Side-chain swaps in a nanobody against an HdeA/HdeB family protein

The target was an HdeA/HdeB family protein from Alphaproteobacteria: MMLKNSIKSTACAALFVLPTFAVADDSAEQLVQDALPVMHYTCASIAEEADGDEEFVVAVVGKMTALSLYNRQINIEDHAATDEEKAQLREAFIAALSEGCAADKNALLGGVVDNAVKSTLGL

The starting binder was this nanobody, numbered sequentially along its chain: QLQLVESGGGLVQAGGSMRLSCAASRNIAADEAGWHRQAPGKQRELVAKIIVGGTHYADSVKGRFTISRDNTKNTVYLQMNSLKVEDTAVYYCAAGNILSPRLYWGQGTQVTVSS

Folding the sequences together gives this model.
Amino acid sequence: MMLKNSIKSTACAALFVLPTFAVADDSAEQLVQDALPVMHYTCASIAEEADGDEEFVVAVVGKMTALSLYNRQINIEDHAATDEEKAQLREAFIAALSEGCAADKNALLGGVVDNAVKSTLGL
Amino acid sequence: QLQLVESGGGLVQAGGSMRLSCAASRNIAADEAGWHRQAPGKQRELVAKIIVGGTHYADSVKGRFTISRDNTKNTVYLQMNSLKVEDTAVYYCAAGNILSPRLYWGQGTQVTVSS
Repeated sequence: MMLKNSIKSTACAALFVLPTFAVADDSAEQLVQDALPVMHYTCASIAEEADGDEEFVVAVVGKMTALSLYNRQINIEDHAATDEEKAQLREAFIAALSEGCAADKNALLGGVVDNAVKSTLGL
Repeated sequence: QLQLVESGGGLVQAGGSMRLSCAASRNIAADEAGWHRQAPGKQRELVAKIIVGGTHYADSVKGRFTISRDNTKNTVYLQMNSLKVEDTAVYYCAAGNILSPRLYWGQGTQVTVSS
């Protein structure tokens, strides 16, 4: 009795119709689409491209950070509820980024960002 | 630069429901976004916030209000159920890059809950 036939009907249903996966991943899909065009930057190449444009760097790093937080299932509000705590967290994060890029300017910026997320939030 | 436009406010009976929308001038999937409100004579207060990784609600609205985001439409929603007279306020949308303390604000939409 391979009722498992019911389980195999599960296989048919599985085609299914897991639109909940798709719905649950809508923000993930957009985060990836936003980050893909900038994932090629190294610490050196983003500095070169930006040429002093801090707003551009903040926008690029923001996209990478959001993707990293999503992948790690981190909610920043669990780590910093007040404006003061958020400011302290931003300072620590920026310091970790600066240290990571100083350690290897040829490192992919997305990797340095993810390491900074881990070191400042994932503990 | 980010521009935010709220809509969906109006008059509703206590116990009723209402949905607010906030249209953003660009993709905000990576941004912090939320709703604040200001009742007459009171300070503006956070109602709900959505960010990658989760949501946050003021205690006064937990279980009644739901924040959501449709990133394909650059829009943030606030579904308000079981409305009470004390929910009467101007509701403001706010959003900004998570690495910056700067928030951009909409012009507000009036919500009036009648008994």

Every structure and outcome here came from computed predictions of the interface, not from measurements.

The first step was L99E in the binder's CDR3, where Leu99 rested against the target's Val61, Gly62 and Phe93. The predicted effect was strongly negative, and the starting sequence remained the working design. The variant could not be placed reliably on the target, probably because a charged carboxylate is costly to bury in a nonpolar patch.

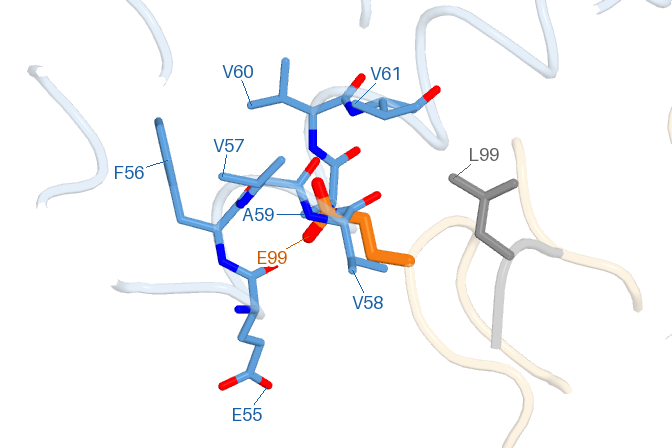
L99E laid onto the earlier design's pose, with the old side chain gray, the new one orange and target residues Glu55 to Val61 blue. Throughout, dashed lines are the polar contacts of just the one model drawn; the text counts only contacts that most of the models share.

In CDR2, G54L replaced a glycine that grazed the target's Asn75. Predicted binding was weaker, so the swap was dropped. No dependable complex emerged; the loop may need glycine's flexibility or small size here.

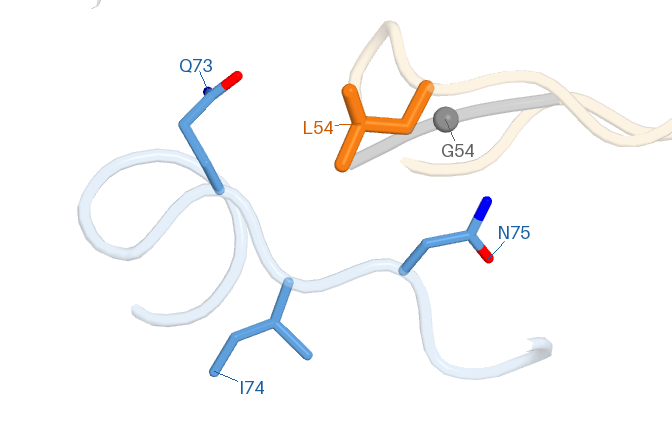
G54L with target residues Gln73, Ile74 and Asn75.

S100D changed a CDR3 serine whose backbone formed a hydrogen bond with the target's Arg90. The variant was far inferior by the score and was set aside. Aspartate might have seemed a natural partner for arginine, but the modelled placement was too uncertain to show a salt bridge or explain the loss.

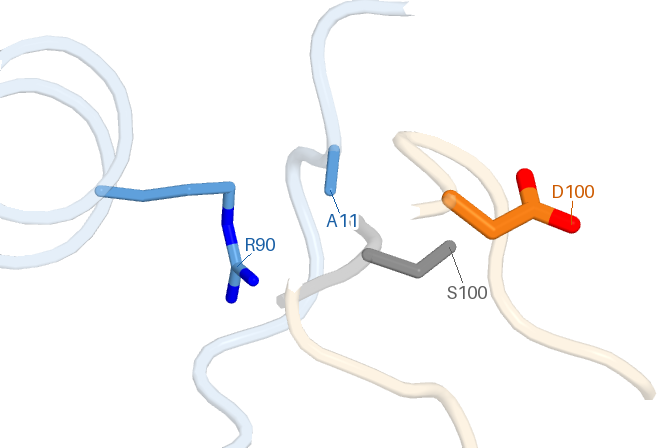
S100D with target residues Ala11 and Arg90.

V52W altered a CDR2 valine nestled against the target's helical residues Leu31, Ala66, Leu69 and Tyr70. It was predicted to be highly deleterious, and valine stayed. The binder had no well-defined position, suggesting that the indole was too large for this hydrophobic site.

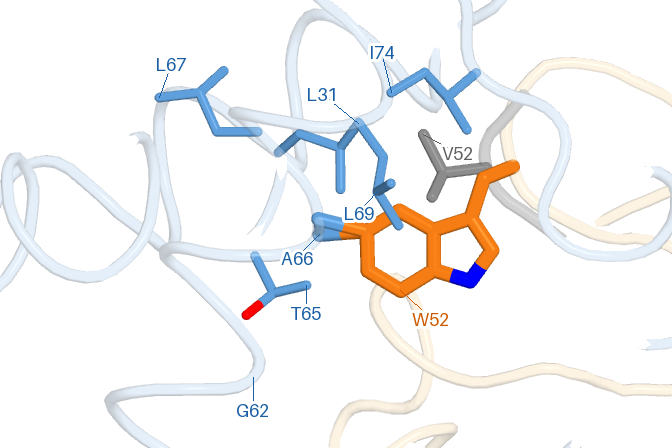
V52W with target residues including Leu31, Ala66, Leu69 and Ile74.

V52L put leucine in place of the same valine, against the same target surface. Predicted binding was much weaker, and the swap was discarded. Again the complex was uncertain. Leucine adds just one carbon but also moves the branch point outward, so the site probably selects for shape as well as hydrophobicity.

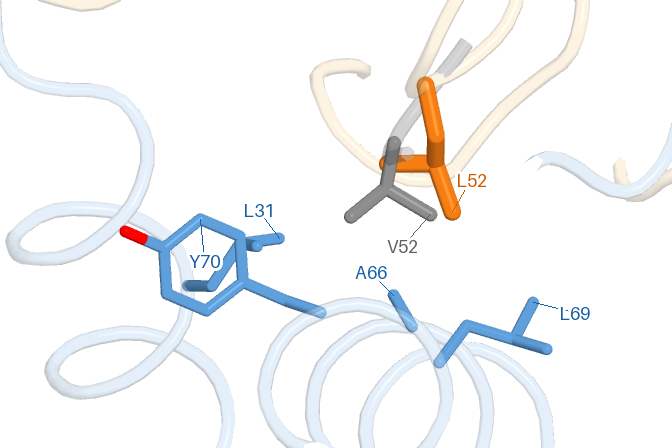
V52L with target residues Leu31, Ala66, Leu69 and Tyr70.

In CDR1, A29Q lengthened an alanine that lay against the target's Gln30. This had a large negative predicted effect, so alanine was retained. No trustworthy arrangement was found, perhaps because a long polar side chain could not fit so close to the target helix.

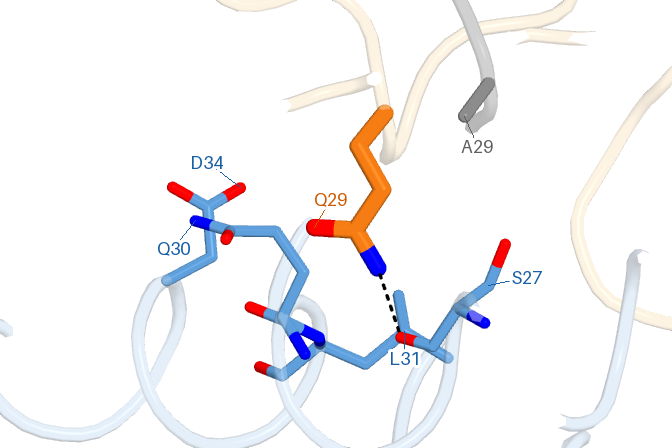
A29Q with target residues Ser27, Gln30, Leu31 and Asp34.

I51L exchanged a CDR2 isoleucine, in light contact with the target's Asn75, for its isomer. The swap was predicted to be beneficial and entered the working design. Leu51 brushed the target's Ile76 and Glu77 as well as Asn75. Different branching may have let it follow the surface more closely, although such faint contacts explain the gain only partly.

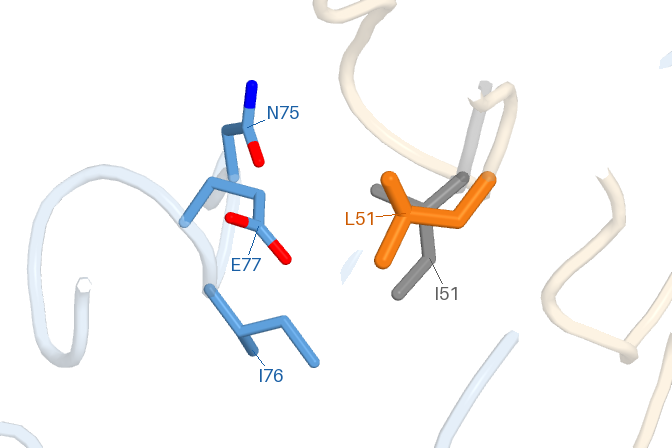
I51L with target residues Asn75, Ile76 and Glu77.

The next step was L99Y. In the working design, Leu99 still leaned on the target's Val61, Gly62 and Phe93, and its backbone now formed a hydrogen bond with the target's Arg90. By the score, tyrosine was far inferior, and it was not kept. The variant lacked a reliable binding mode, likely because the rigid ring and its hydroxyl fitted poorly where leucine had sat.

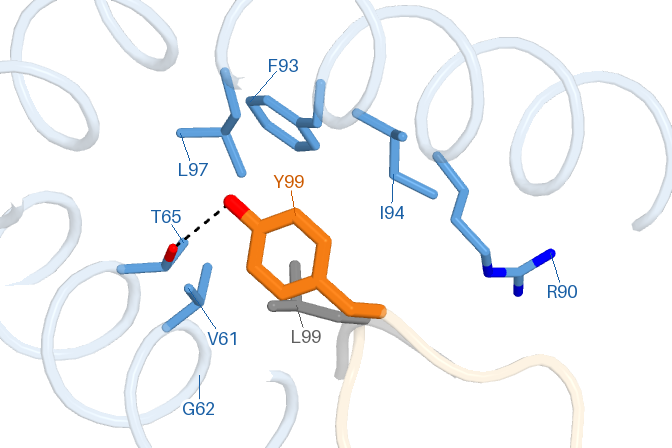
L99Y with target residues including Val61, Gly62, Arg90 and Phe93.

L99E was then tried with Leu51 present, replacing the leucine that met the target's Val61, Gly62 and Phe93. Predicted binding was again much weaker, and Leu99 stayed. The placement was once more unresolved, consistent with a patch that prefers an aliphatic side chain in either background.

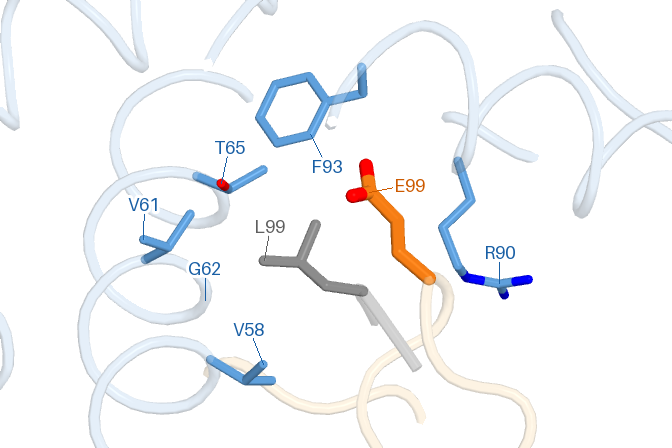
L99E laid onto the earlier design's pose, with target residues including Val61, Gly62, Thr65 and Phe93.

I98V shortened a CDR3 isoleucine that pressed against the target's Thr65 and Ala66. The predicted effect was strongly negative, leaving the working design unchanged. The complex could no longer be modelled with confidence, which suggests that isoleucine's extra carbon was needed for close packing against the helix.

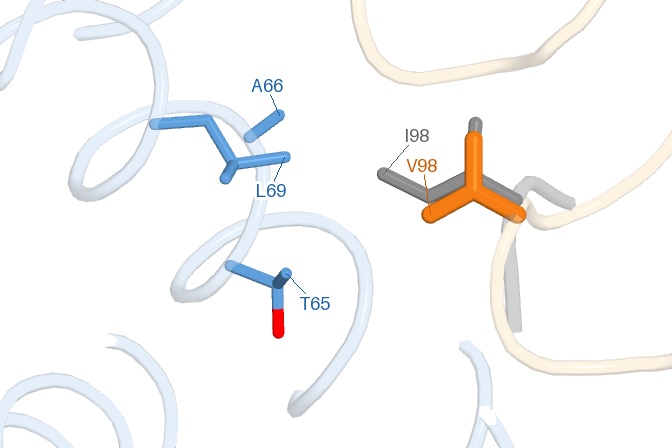
I98V with target residues Thr65, Ala66 and Leu69.

L51N put a polar amide in place of the CDR2 leucine that skimmed the target's Asn75, Ile76 and Glu77. It was predicted to be deleterious, so leucine was retained. Asn51 made no lasting contact with the target, although the binder's Val52 gained packing against the target's Leu31. Leucine's light nonpolar contact, or its support of the loop, was apparently worth more.

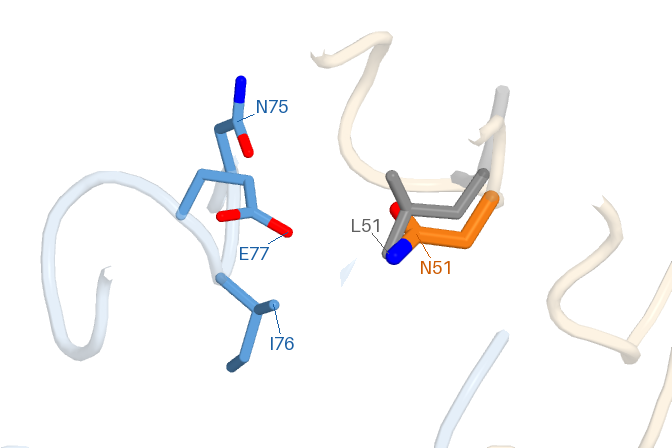
L51N with target residues Asn75, Ile76 and Glu77.

V52F returned to the CDR2 valine, which at this stage sat against the target's Ala66, Leu69 and Tyr70. The variant scored as far inferior and was dropped. Like the tryptophan and leucine variants, it had no convincing position on the target. All three replacements were hydrophobic and larger than valine, pointing to a tight limit on space.

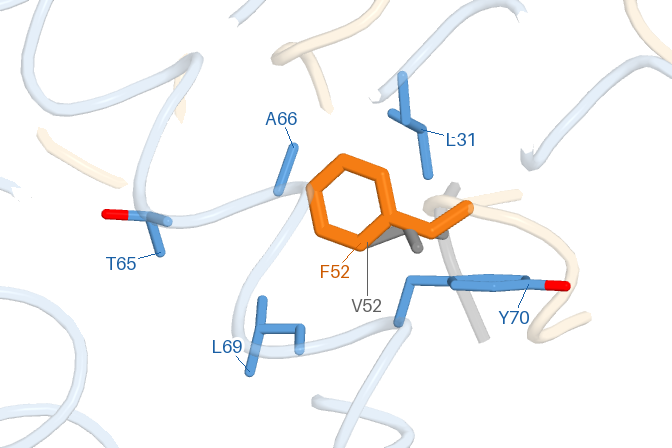
V52F with target residues Leu31, Thr65, Ala66, Leu69 and Tyr70.

S100Q replaced the CDR3 serine, by now only in glancing contact with the target's Arg90. Predicted binding became much weaker, and serine stayed. The model was too uncertain to supply new contacts. Since both charged aspartate and neutral glutamine fared badly, serine's small size or its influence on loop shape may be what mattered.

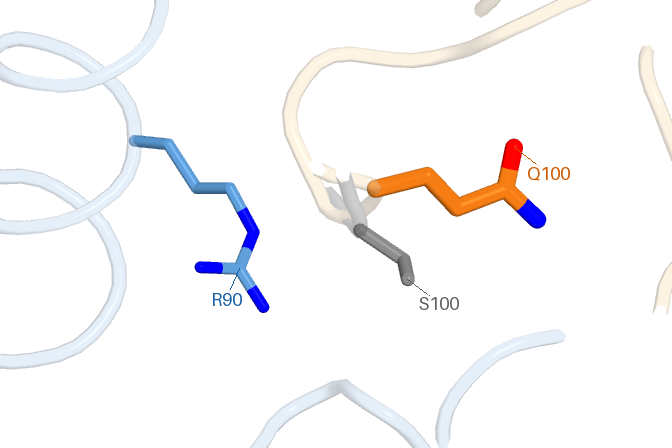
S100Q with target residue Arg90.

A30S added a hydroxyl to a CDR1 alanine that lightly touched the target's Leu31, Gly62, Lys63 and Ala66. The predicted effect was positive, and the swap joined I51L in the working design. Ser30 kept those light contacts and also reached the target's Asp34. A small hydrogen-bond donor plausibly suited this spot, where it could approach a carboxylate without crowding its neighbours.

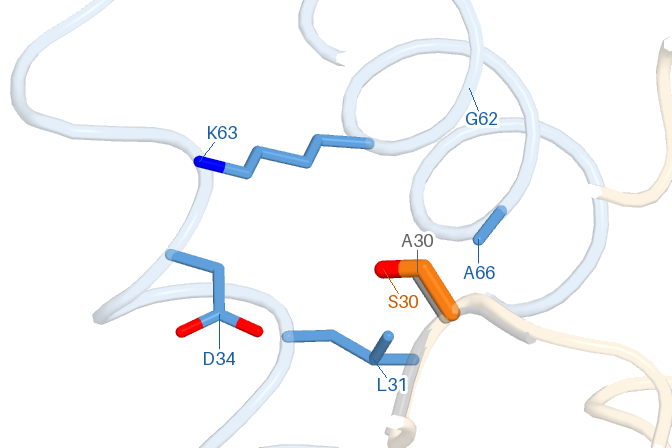
A30S with target residues Leu31, Asp34, Gly62, Lys63 and Ala66.

G53I gave a side chain to a CDR2 glycine whose backbone was hydrogen-bonded to the target's Asn75. Predicted binding was stronger, and this swap was carried forward too. Ile53 settled against the target's Tyr70 and the adjoining loop residues Gln73, Ile74 and Asn75. Nearby, the binder's Leu51 shifted its packing from target Ile76 to Glu77, Val52 lost its packing against target Leu69, and the binder's Glu32 was no longer close to the like charge of target Glu77. The newly covered surface probably drove the gain, possibly helped by reduced repulsion.

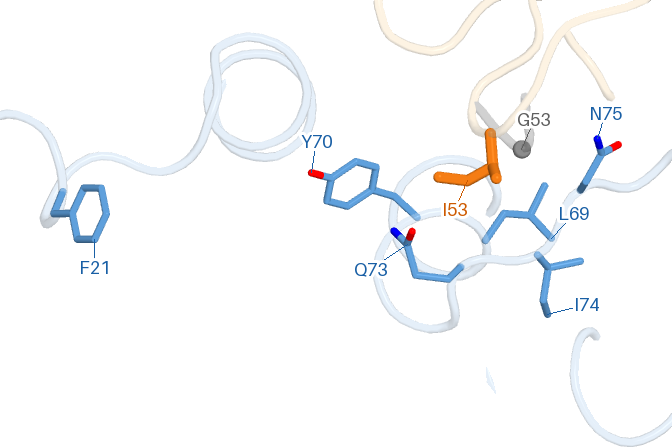
G53I with target residues including Tyr70, Gln73, Ile74 and Asn75.

A29T revisited the binder's Ala29, which now lay against the target's Gln30 and Leu31. The swap was predicted to be neutral and was not adopted. Thr29 kept the same partners, while in CDR3 Ile98 lost its packing against target Ala66 and Leu99 against target Thr65. The position seemed to tolerate a compact side chain better than a long one, although glutamine had been tried in an earlier background.

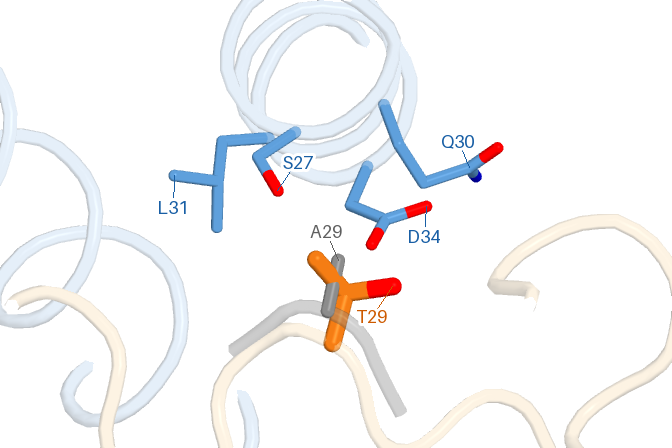
A29T with target residues Ser27, Gln30, Leu31 and Asp34.

T55H changed a CDR2 threonine that just reached the target's Asn75. Predicted binding was about the same, and the working design kept threonine. His55 had no persistent target partner, so the original contact probably contributed little.

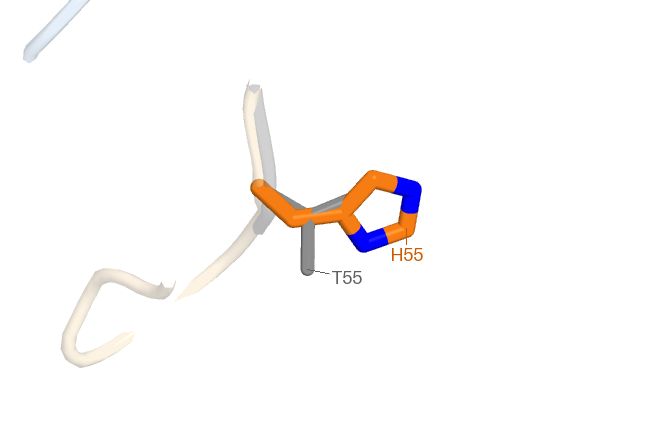
T55H, with no target residue close enough to be drawn.

R102K exchanged one positive side chain for another in CDR3, where Arg102 made no consistent contact with the target. By the score, the variant was on a par with the working design, and arginine stayed. Lys102 did not engage the target either, and the binder's Glu32 came near target Glu77 again. A similar side chain outside the contact surface was apparently easy to accommodate.

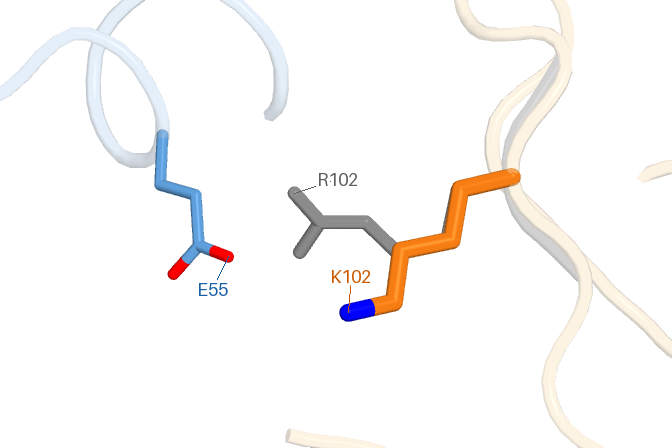
R102K with target residue Glu55.

R102W placed an aromatic side chain at the same position, where arginine had no regular target partner. It was predicted to be strongly deleterious and was rejected. Trp102 also made no stable contact, but the interface shifted elsewhere. The binder's Asn71, Ile98 and Leu99 lost packing against the target's Gln30, Ala66 and Gly62, respectively, while Leu99 gained it against target Val58. The effect was probably indirect, with added bulk or lost charge changing how CDR3 sat.

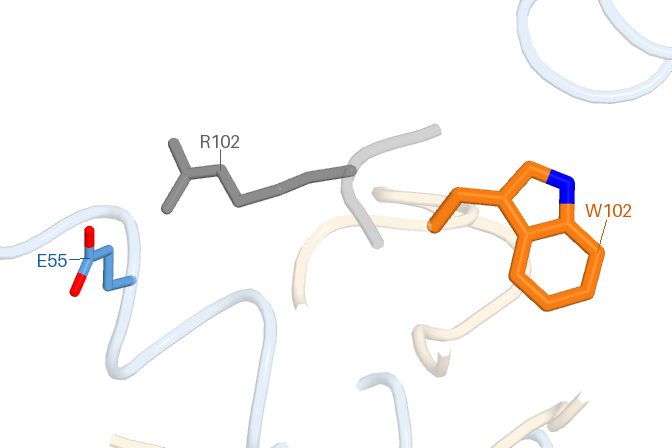
R102W with target residue Glu55.

The best design overall carried A30S, I51L and G53I. It was far superior to the start by the score, and its interface was predicted with confidence.

Its sequence was: QLQLVESGGGLVQAGGSMRLSCAASRNIASDEAGWHRQAPGKQRELVAKILVIGTHYADSVKGRFTISRDNTKNTVYLQMNSLKVEDTAVYYCAAGNILSPRLYWGQGTQVTVSS

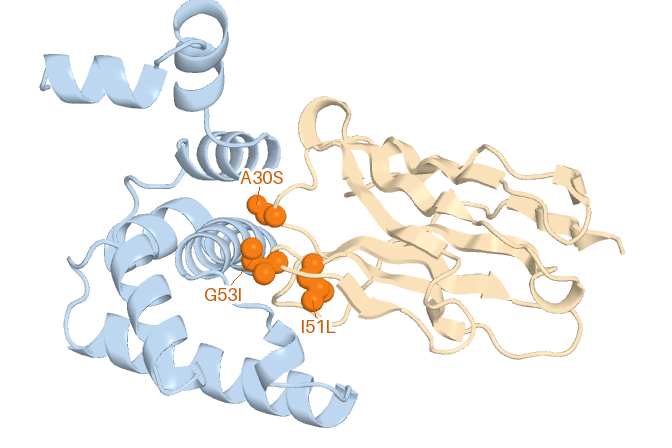
The whole final complex, with the target pale blue, the binder pale orange and the side chains that differ from the start as orange spheres.

Against this target, the predictions favored closely fitted aliphatic side chains at the heart of the interface. In CDR3, these were Ile98 against the target's Thr65 and Ala66, and Leu99 against its Val61, Gly62, Thr65 and Phe93. In CDR2, they were a compact Val52 against the target's Ala66 and Tyr70, Ile53 across its Tyr70 and the following loop, and Leu51 beside its Glu77.

Around that core, the predictions favored small CDR1 residues: alanine or threonine at position 29, and serine at position 30, which formed a hydrogen bond with target Asp34 in the final model. That model also had the binder's Lys49 in a salt bridge and His56 in a hydrogen bond with target Glu77, Asn97 hydrogen-bonded to the backbone of target Val58, Pro101 against target Arg90, and framework Asn71 against target Gln30, although no swap tested those binder positions.

The changes to avoid, by these predictions, were enlarging the binder's Val52, trimming Ile98, putting a negative charge or an aromatic ring at position 99, and placing a long side chain at 29 or a polar amide at 51. They also favored keeping Gly54 and Ser100 small and position 102 as arginine or lysine, even though these residues had little or no contact with the target.